A lone cysteine sits in a loop at the edge of this site, beside helices bearing acidic and basic side chains. The site belongs to a bacterial rhodanese-like domain-containing protein, and the binder is a nanobody. All structures and binding effects described here come from scoring computer models, not from measurement.

Target sequence: MQTLTAEQLRRVIEGPQRVPVINVLDQDSYEQKHIPESVSVPLSEPNFVDQVDEQVSNCTDPVVVYCASSSCDASERAAEKLERAGFTGVRDFEAGVEGWAEAGYRLEGEGESRPN

Starting nanobody: QVQLVESGGGSVQAGGSLRLSCAASGSIFSTFFLGWYRQAPGKQRELVAAINTLGRPSYADFVKGRFTISRDNAKNTVYLQMNSLKPEDTAVYYCKALDVSRTGPDEDDYYWGQGTQVTVSS

Co-folded model of the target and the binder:
Amino acid sequence: MQTLTAEQLRRVIEGPQRVPVINVLDQDSYEQKHIPESVSVPLSEPNFVDQVDEQVSNCTDPVVVYCASSSCDASERAAEKLERAGFTGVRDFEAGVEGWAEAGYRLEGEGESRPN
Amino acid sequence: QVQLVESGGGSVQAGGSLRLSCAASGSIFSTFFLGWYRQAPGKQRELVAAINTLGRPSYADFVKGRFTISRDNAKNTVYLQMNSLKPEDTAVYYCKALDVSRTGPDEDDYYWGQGTQVTVSS
Repeated sequence: MQTLTAEQLRRVIEGPQRVPVINVLDQDSYEQKHIPESVSVPLSEPNFVDQVDEQVSNCTDPVVVYCASSSCDASERAAEKLERAGFTGVRDFEAGVEGWAEAGYRLEGEGESRPN
Repeated sequence: QVQLVESGGGSVQAGGSLRLSCAASGSIFSTFFLGWYRQAPGKQRELVAAINTLGRPSYADFVKGRFTISRDNAKNTVYLQMNSLKPEDTAVYYCKALDVSRTGPDEDDYYWGQGTQVTVSS
């Protein structure tokens, strides 16, 4: 299983190829704060693997998973589950939401901005 | 528990075709994410094709349109139609199933078949 840094993830998000970036925390946590351009697919959902599969064209396509911080193991467990299912392009952003913010990058969500 | 039994393997000349079948017992097949893997002697086991619970297929790059995965939930069977076979396709082919209806990080049920040999002669 491969990992990546915050700078590498920023380059992925800013790159010309669309790579799904998956927040594996609960929906409520995603709604409060998340990495821009990422989507919510909680690891706790019964159909987690199918939901991630809907985000890619092929289970061999690149996909990034992340959770709250480097002390959160949910993204590693998510990546292992996907790899066991046959996904070959999974990368784990181990630093998570916290590491993204520590690198100086913006977060989105209800906790980060106030809607009108 | 689920048991998976592969069939349809054998020996074939290059350019030939084989159809692999994998029959499952003892569970609801419609909730399974299914795949075919292969392992040549001295090589790591590698994904060949996968098919989700709704029938959407995915393929490894080396397949290049030669193989087709399909599923028949009424018969609890997944198939791999292998056309334009090459000597490098020689391997043991394994069926794999993951029950995606289970929840939680430690509740996955992964099942492997025993494998079926495919030999492609030049």

Residues are numbered sequentially along each chain, not by an antibody scheme. The starting nanobody, our first working design, has no reliable modelled placement on the target.

## Design 1: R56K and P105S

Together, R56K in CDR2 and P105S in CDR3 are predicted to improve binding greatly. The nanobody now takes a defined position. Its Lys56 forms a salt bridge with target Asp53, rests against Ser57 and hydrogen-bonds to the backbone of Asp53, Val56 and Ser57. Binder Ser105 touches target Leu43 and hydrogen-bonds to Arg77. Neither mutation can be credited alone, and both enter the working design.

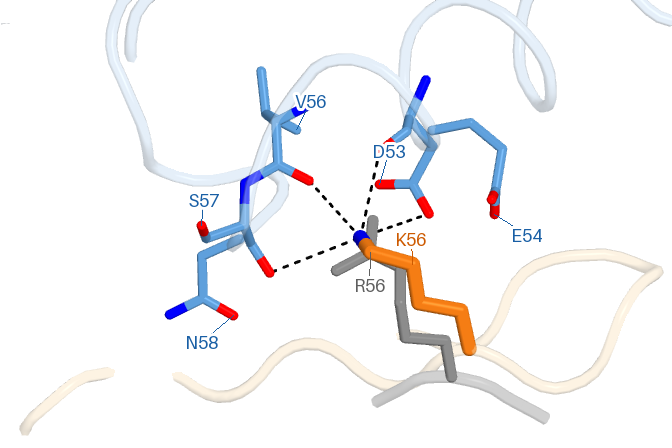
R56K near target Asp53, Val56 and Ser57, with the old side chain gray, the new one orange and target residues blue. Here and below, any dashes link polar atoms that lie close in one sampled model; the text counts only contacts that most of the models share.

## Design 2: F33Y

F33Y in CDR1 ranks higher and is kept. The binder's phenylalanine lies against target Val49, Asp53, Ala85 and Phe87, and tyrosine retains all but Phe87. A hydroxyl may suit this partly acidic surface, although no new hydrogen bond appears in this model.

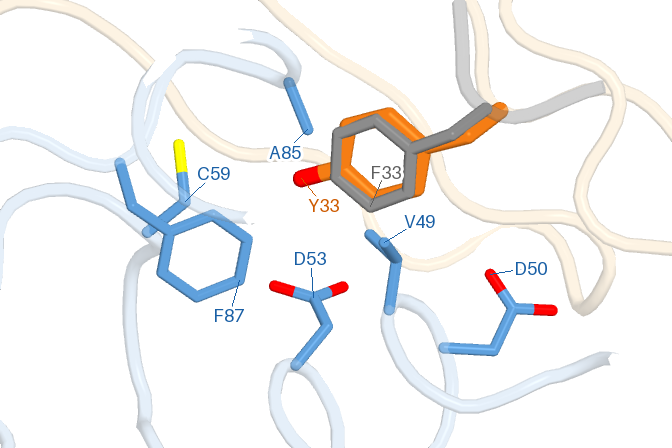
F33Y among target Val49, Asp53, Ala85 and Phe87.

## Design 3: A50F

A50F in CDR2 is expected to reduce affinity sharply. Binder Ala50 only grazes target Cys59, and with phenylalanine there is no dependable docking. A rigid ring may not fit this space, so alanine stays.

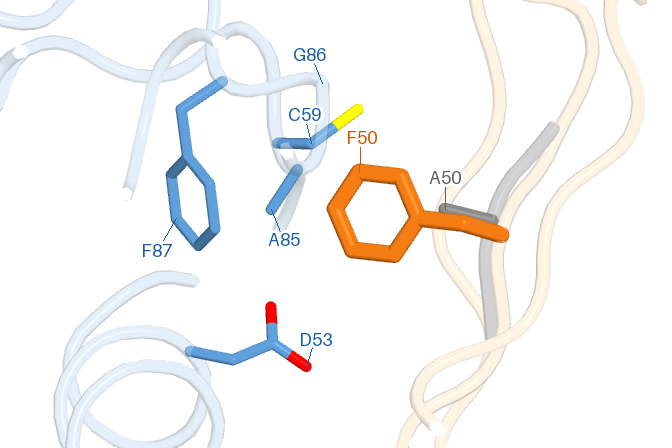
A50F near target Asp53, Cys59 and Ala85.

## Design 4: K56R and R102Y

K56R with R102Y in CDR3 is far inferior by the score and is dropped. Binder Lys56 has a salt bridge and backbone hydrogen bonds to lose, whereas Arg102 merely brushes target Pro46 and Lys81. The placement becomes uncertain, as it is in the starting nanobody, which also carries Arg56. Positive charge alone may be insufficient there, though R102Y could share the blame.

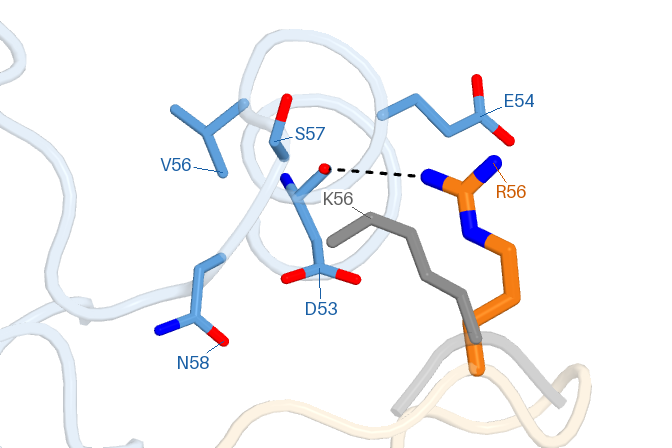
K56R near target Asp53, Val56 and Ser57.

## Design 5: K56Q and D108Q

K56Q with D108Q in CDR3 is predicted to impair binding severely. Neutral glutamines cannot replace the salt bridges from binder Lys56 to target Asp53 and from binder Asp108 to target Arg84. No convincing complex emerges, and either loss could be responsible. Both mutations are discarded.

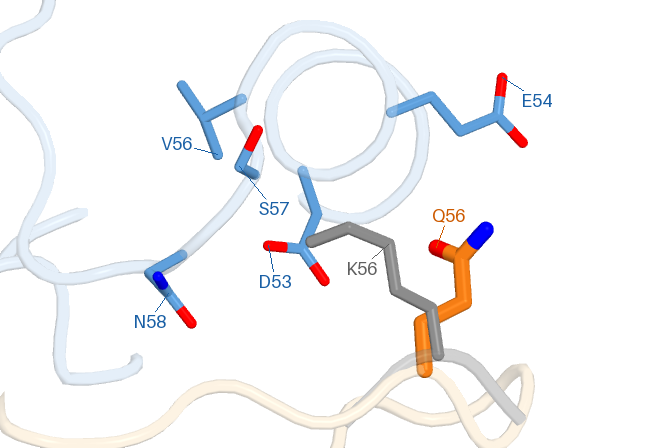
K56Q beside target Asp53, Val56 and Ser57.

## Design 6: T103Y

T103Y in CDR3 ranks lower and is not kept. Threonine and tyrosine both lie against target Pro46, and binder Asn52 even gains contact with target Asp50. The contacts do not explain the decline.

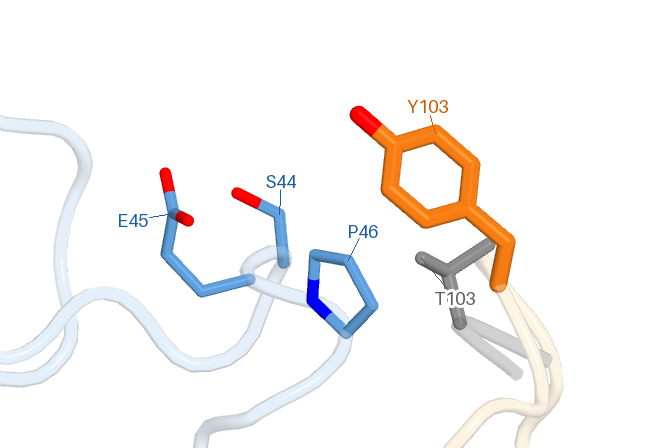
T103Y beside target Ser44, Glu45 and Pro46.

## Design 7: K96V

K96V in CDR3 is expected to reduce affinity, so lysine remains. Binder Lys96 hydrogen-bonds to the backbone of target Arg84, while the short, nonpolar valine makes no lasting contact. New bonds from binder Tyr37 and Tyr110 to the target backbone, at Gly86 and Arg84 respectively, apparently fail to compensate.

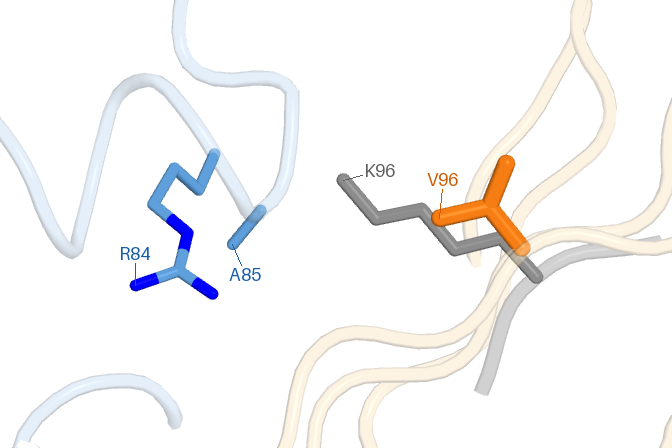
K96V near target Arg84 and Ala85.

## Design 8: Y110Q

Y110Q in CDR3 is superior by the score and joins the working design. Both side chains rest on target Arg84, but with glutamine, neighbouring binder Asp109 gains a salt bridge to that arginine. The slimmer residue may let the charges meet, outweighing the lost contact between binder Thr103 and target Pro46.

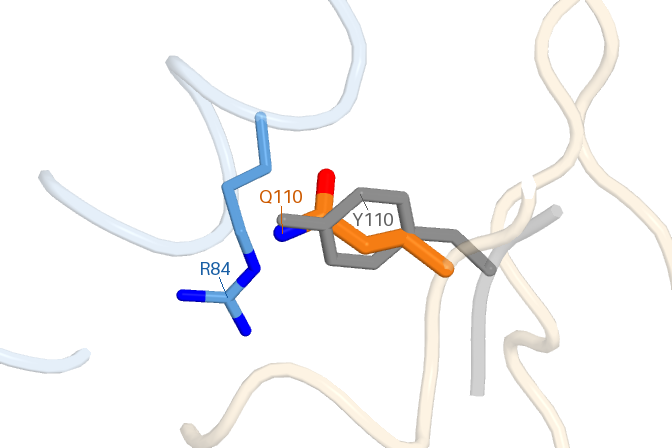
Y110Q beside target Arg84.

## Design 9: S58F

S58F in CDR2 ranks far lower and is set aside. Binder Ser58 nestles against target Asn58 and Cys59 and hydrogen-bonds to the cysteine's backbone. Phenylalanine lacks the hydroxyl and probably crowds this loop, and the nanobody no longer docks with confidence.

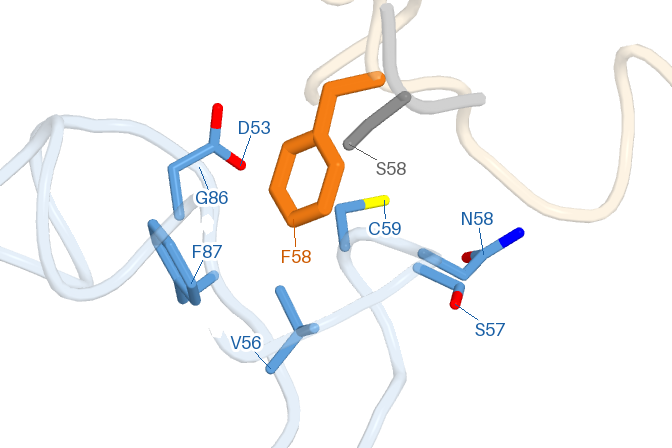
S58F near target Asn58 and Cys59.

## Design 10: Y33F and D109V

Y33F with D109V is predicted to impair binding, and neither is retained. Binder Phe33 regains contact with target Phe87, yet design 2 already favors tyrosine. Valine removes the salt bridge from binder Asp109 to target Arg84. Binder Asp108 takes over that bridge, but Gln110 loses its contact with the arginine. Both mutations may contribute.

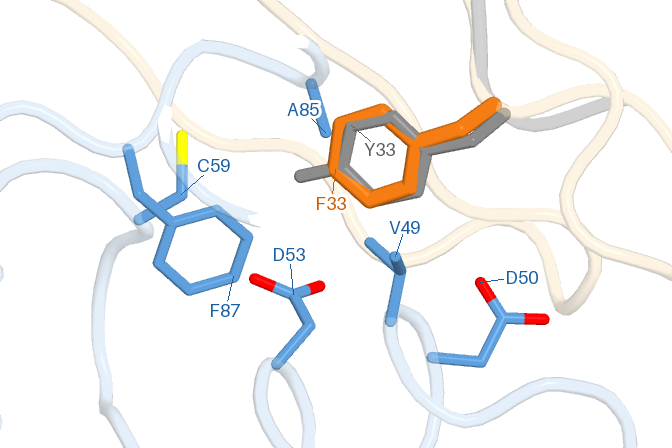
Y33F among target Val49, Asp53, Ala85 and Phe87.

## Design 11: Y59T

Y59T in CDR2 leaves predicted affinity about the same. This binder position hydrogen-bonds to target Asn58 through its backbone, which threonine does equally well. Binder Asn52 also gains contact with target Asp50, to no clear benefit. The working design keeps tyrosine.

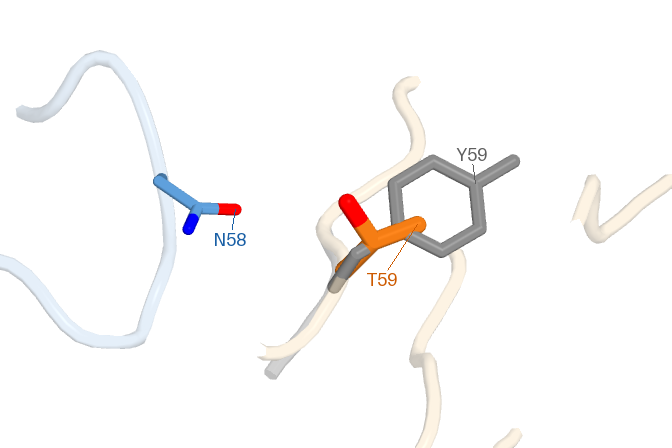
Y59T beside target Asn58.

## Design 12: S101N

S101N in CDR3 ranks about level and is not adopted. Both side chains only skim target Pro46, suggesting a peripheral position. Elsewhere, binder Ser105 settles against target Arg77 while binder Val100 leaves target Val49.

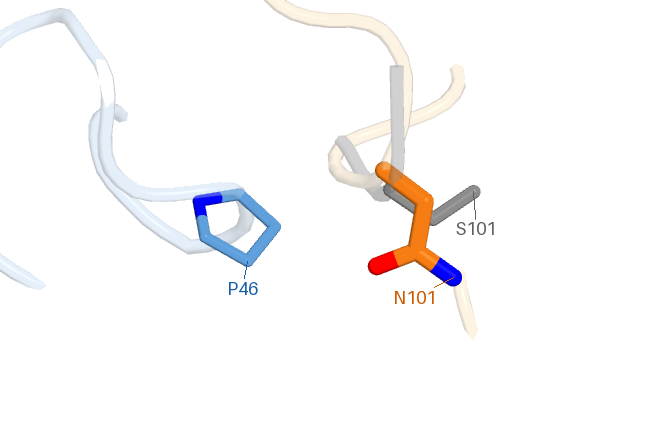
S101N near target Pro46.

## Design 13: Y33A

Y33A is inferior by the score, so tyrosine stays. Alanine gives up the ring's contacts with target Val49, Asp53 and Ala85. Hydrogen bonds from binder Asn52 to target Glu54 and from binder Thr53 to target Asp50 also disappear, despite some added CDR3 contact. The ring probably helps seat CDR2 as well as covering the target surface.

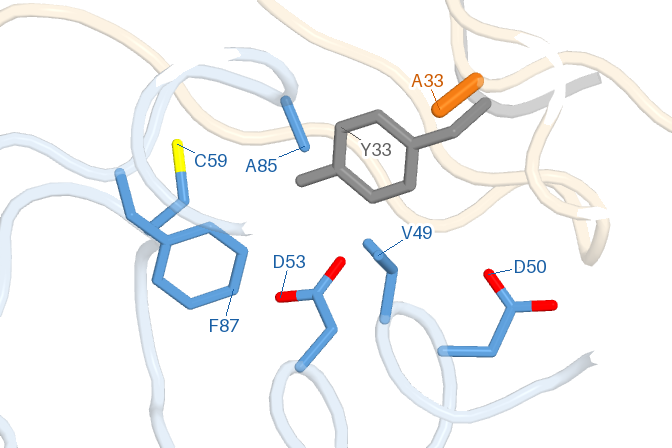
Y33A among target Val49, Asp50, Asp53 and Ala85.

## Design 14: A50R and S101D

A50R with S101D makes little difference to predicted binding, and neither is carried forward. Binder Arg50 forms a salt bridge with target Asp53, touches Cys59 and hydrogen-bonds to the Ala85 backbone, while binder Asp101, like serine, hardly reaches target Pro46. However, binder Tyr33 trades target Asp53 and Ala85 for Asp50, which may cancel the gain. Since a long, flexible arginine fits, size alone seems not to explain A50F.

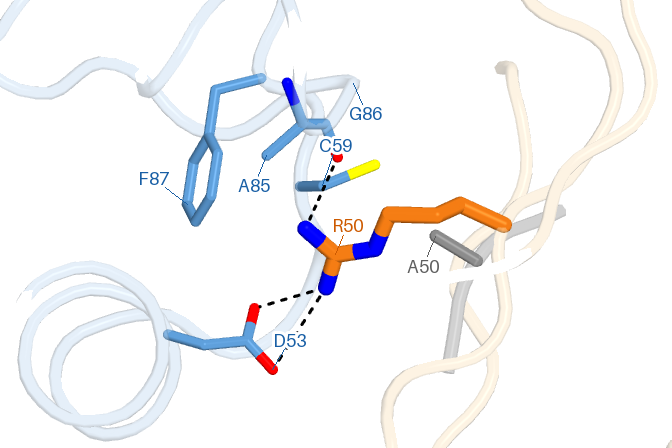
A50R near target Asp53, Cys59 and Ala85.

## Design 15: V100G

V100G in CDR3 is expected to enhance affinity and enters the working design. Valine rests on target Val49, whereas glycine only brushes Pro46 and Asn47. Binder Ser105 gains contact with target Arg77, but that also happens in design 12 without benefit. Glycine may instead let the loop adopt a more comfortable shape.

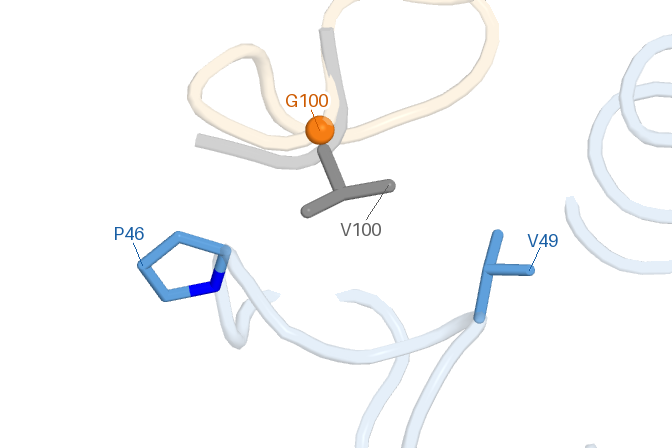
V100G near target Pro46 and Val49.

## Design 16: Y33R and S58A

Y33R with S58A ranks far lower, and both are dropped. In the working design, binder Tyr33 lies on target Val49 and Asp50 and hydrogen-bonds to the Asp50 backbone. Arginine keeps Val49, forms a salt bridge with Asp53 and bonds to the Ala85 backbone. Binder Ala58 still touches target Cys59 but loses the hydrogen bond to it and the contact with Asn58. Binder Thr53 also loses its bond to target Asp50. New charge pairs apparently cannot offset these losses, though the two mutations' effects cannot be separated.

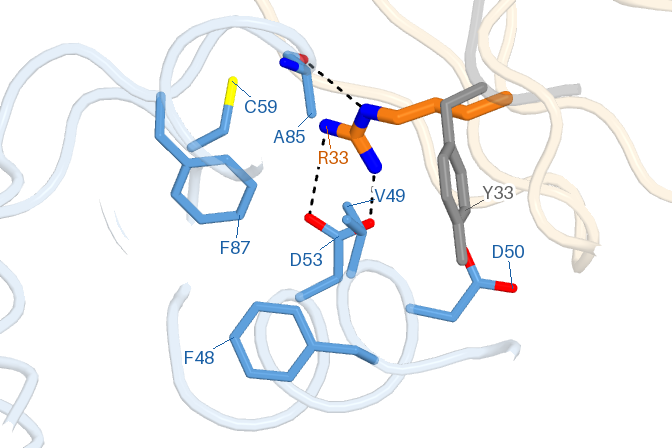
Y33R among target Val49, Asp50, Asp53 and Ala85.

## Design 17: L98I

L98I in CDR3 is predicted to improve binding and is kept. Leucine touches target Ala85, while isoleucine covers both Arg84 and Ala85. Binder Gly100 gains a backbone-to-backbone hydrogen bond with target Asn47, framework Tyr37 bonds to the target's Gly86 backbone, and binder Asn52 meets target Asp50. Branching closer to the backbone may seat the loop more snugly.

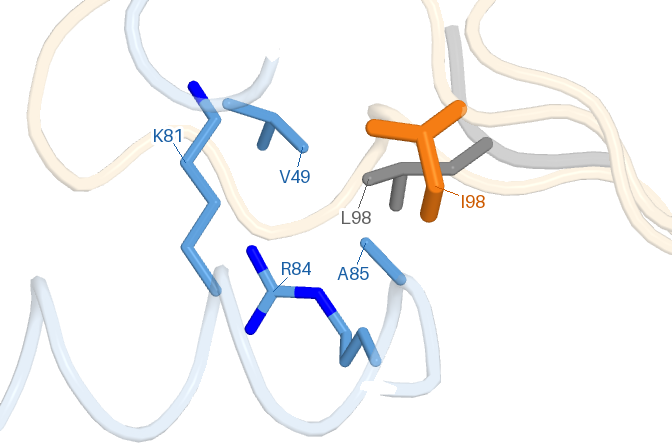
L98I near target Arg84 and Ala85.

## What the predictions favor

Design 17 is the best overall, carrying F33Y, R56K, L98I, V100G, P105S and Y110Q. It ranks far above the start, with a confidently modelled interface.

Final nanobody: QVQLVESGGGSVQAGGSLRLSCAASGSIFSTFYLGWYRQAPGKQRELVAAINTLGKPSYADFVKGRFTISRDNAKNTVYLQMNSLKPEDTAVYYCKAIDGSRTGSDEDDQYWGQGTQVTVSS

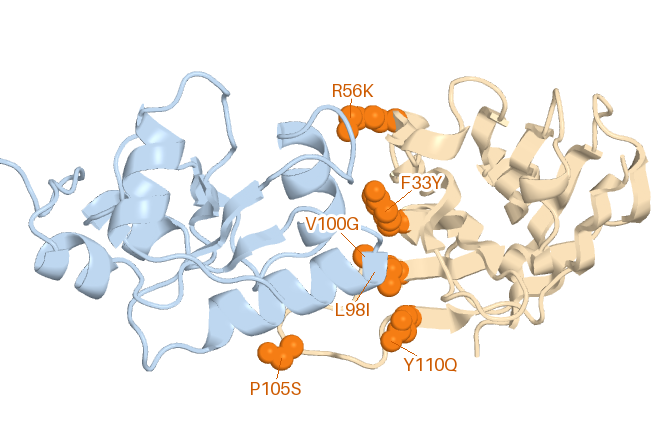
The final complex, with the target pale blue, the binder pale orange and side chains that differ from the start as orange spheres.

Around target Asp53, the predictions favor a tyrosine at binder position 33, covering Val49 and Ala85, and a lysine at 56, pairing with the aspartate and the nearby backbone. Binder Asn52 and Thr53 add hydrogen bonds along this acidic helix. The target's Cys59 loop appears to suit a small hydrogen-bonding residue at binder position 58.

Around target Arg84, the models favor binder Lys96 for its backbone, Ile98 and Gln110 against it, and Asp109 opposite its charge. Along the target loop from Leu43 to Asn47, they favor glycine at binder position 100 and a compact threonine at 103, with Ser105, tested only alongside Lys56, reaching target Arg77. Binder positions 59 and 101 look tolerant of the changes tried.

The predictions argue against phenylalanine at binder positions 50 and 58, tyrosine at 103, and removing the ring at 33 or the lysine at 96. Replacing Lys56 also looks risky, though it is never tested alone. An extra salt bridge is no guarantee of better predicted binding when existing contacts are lost with it.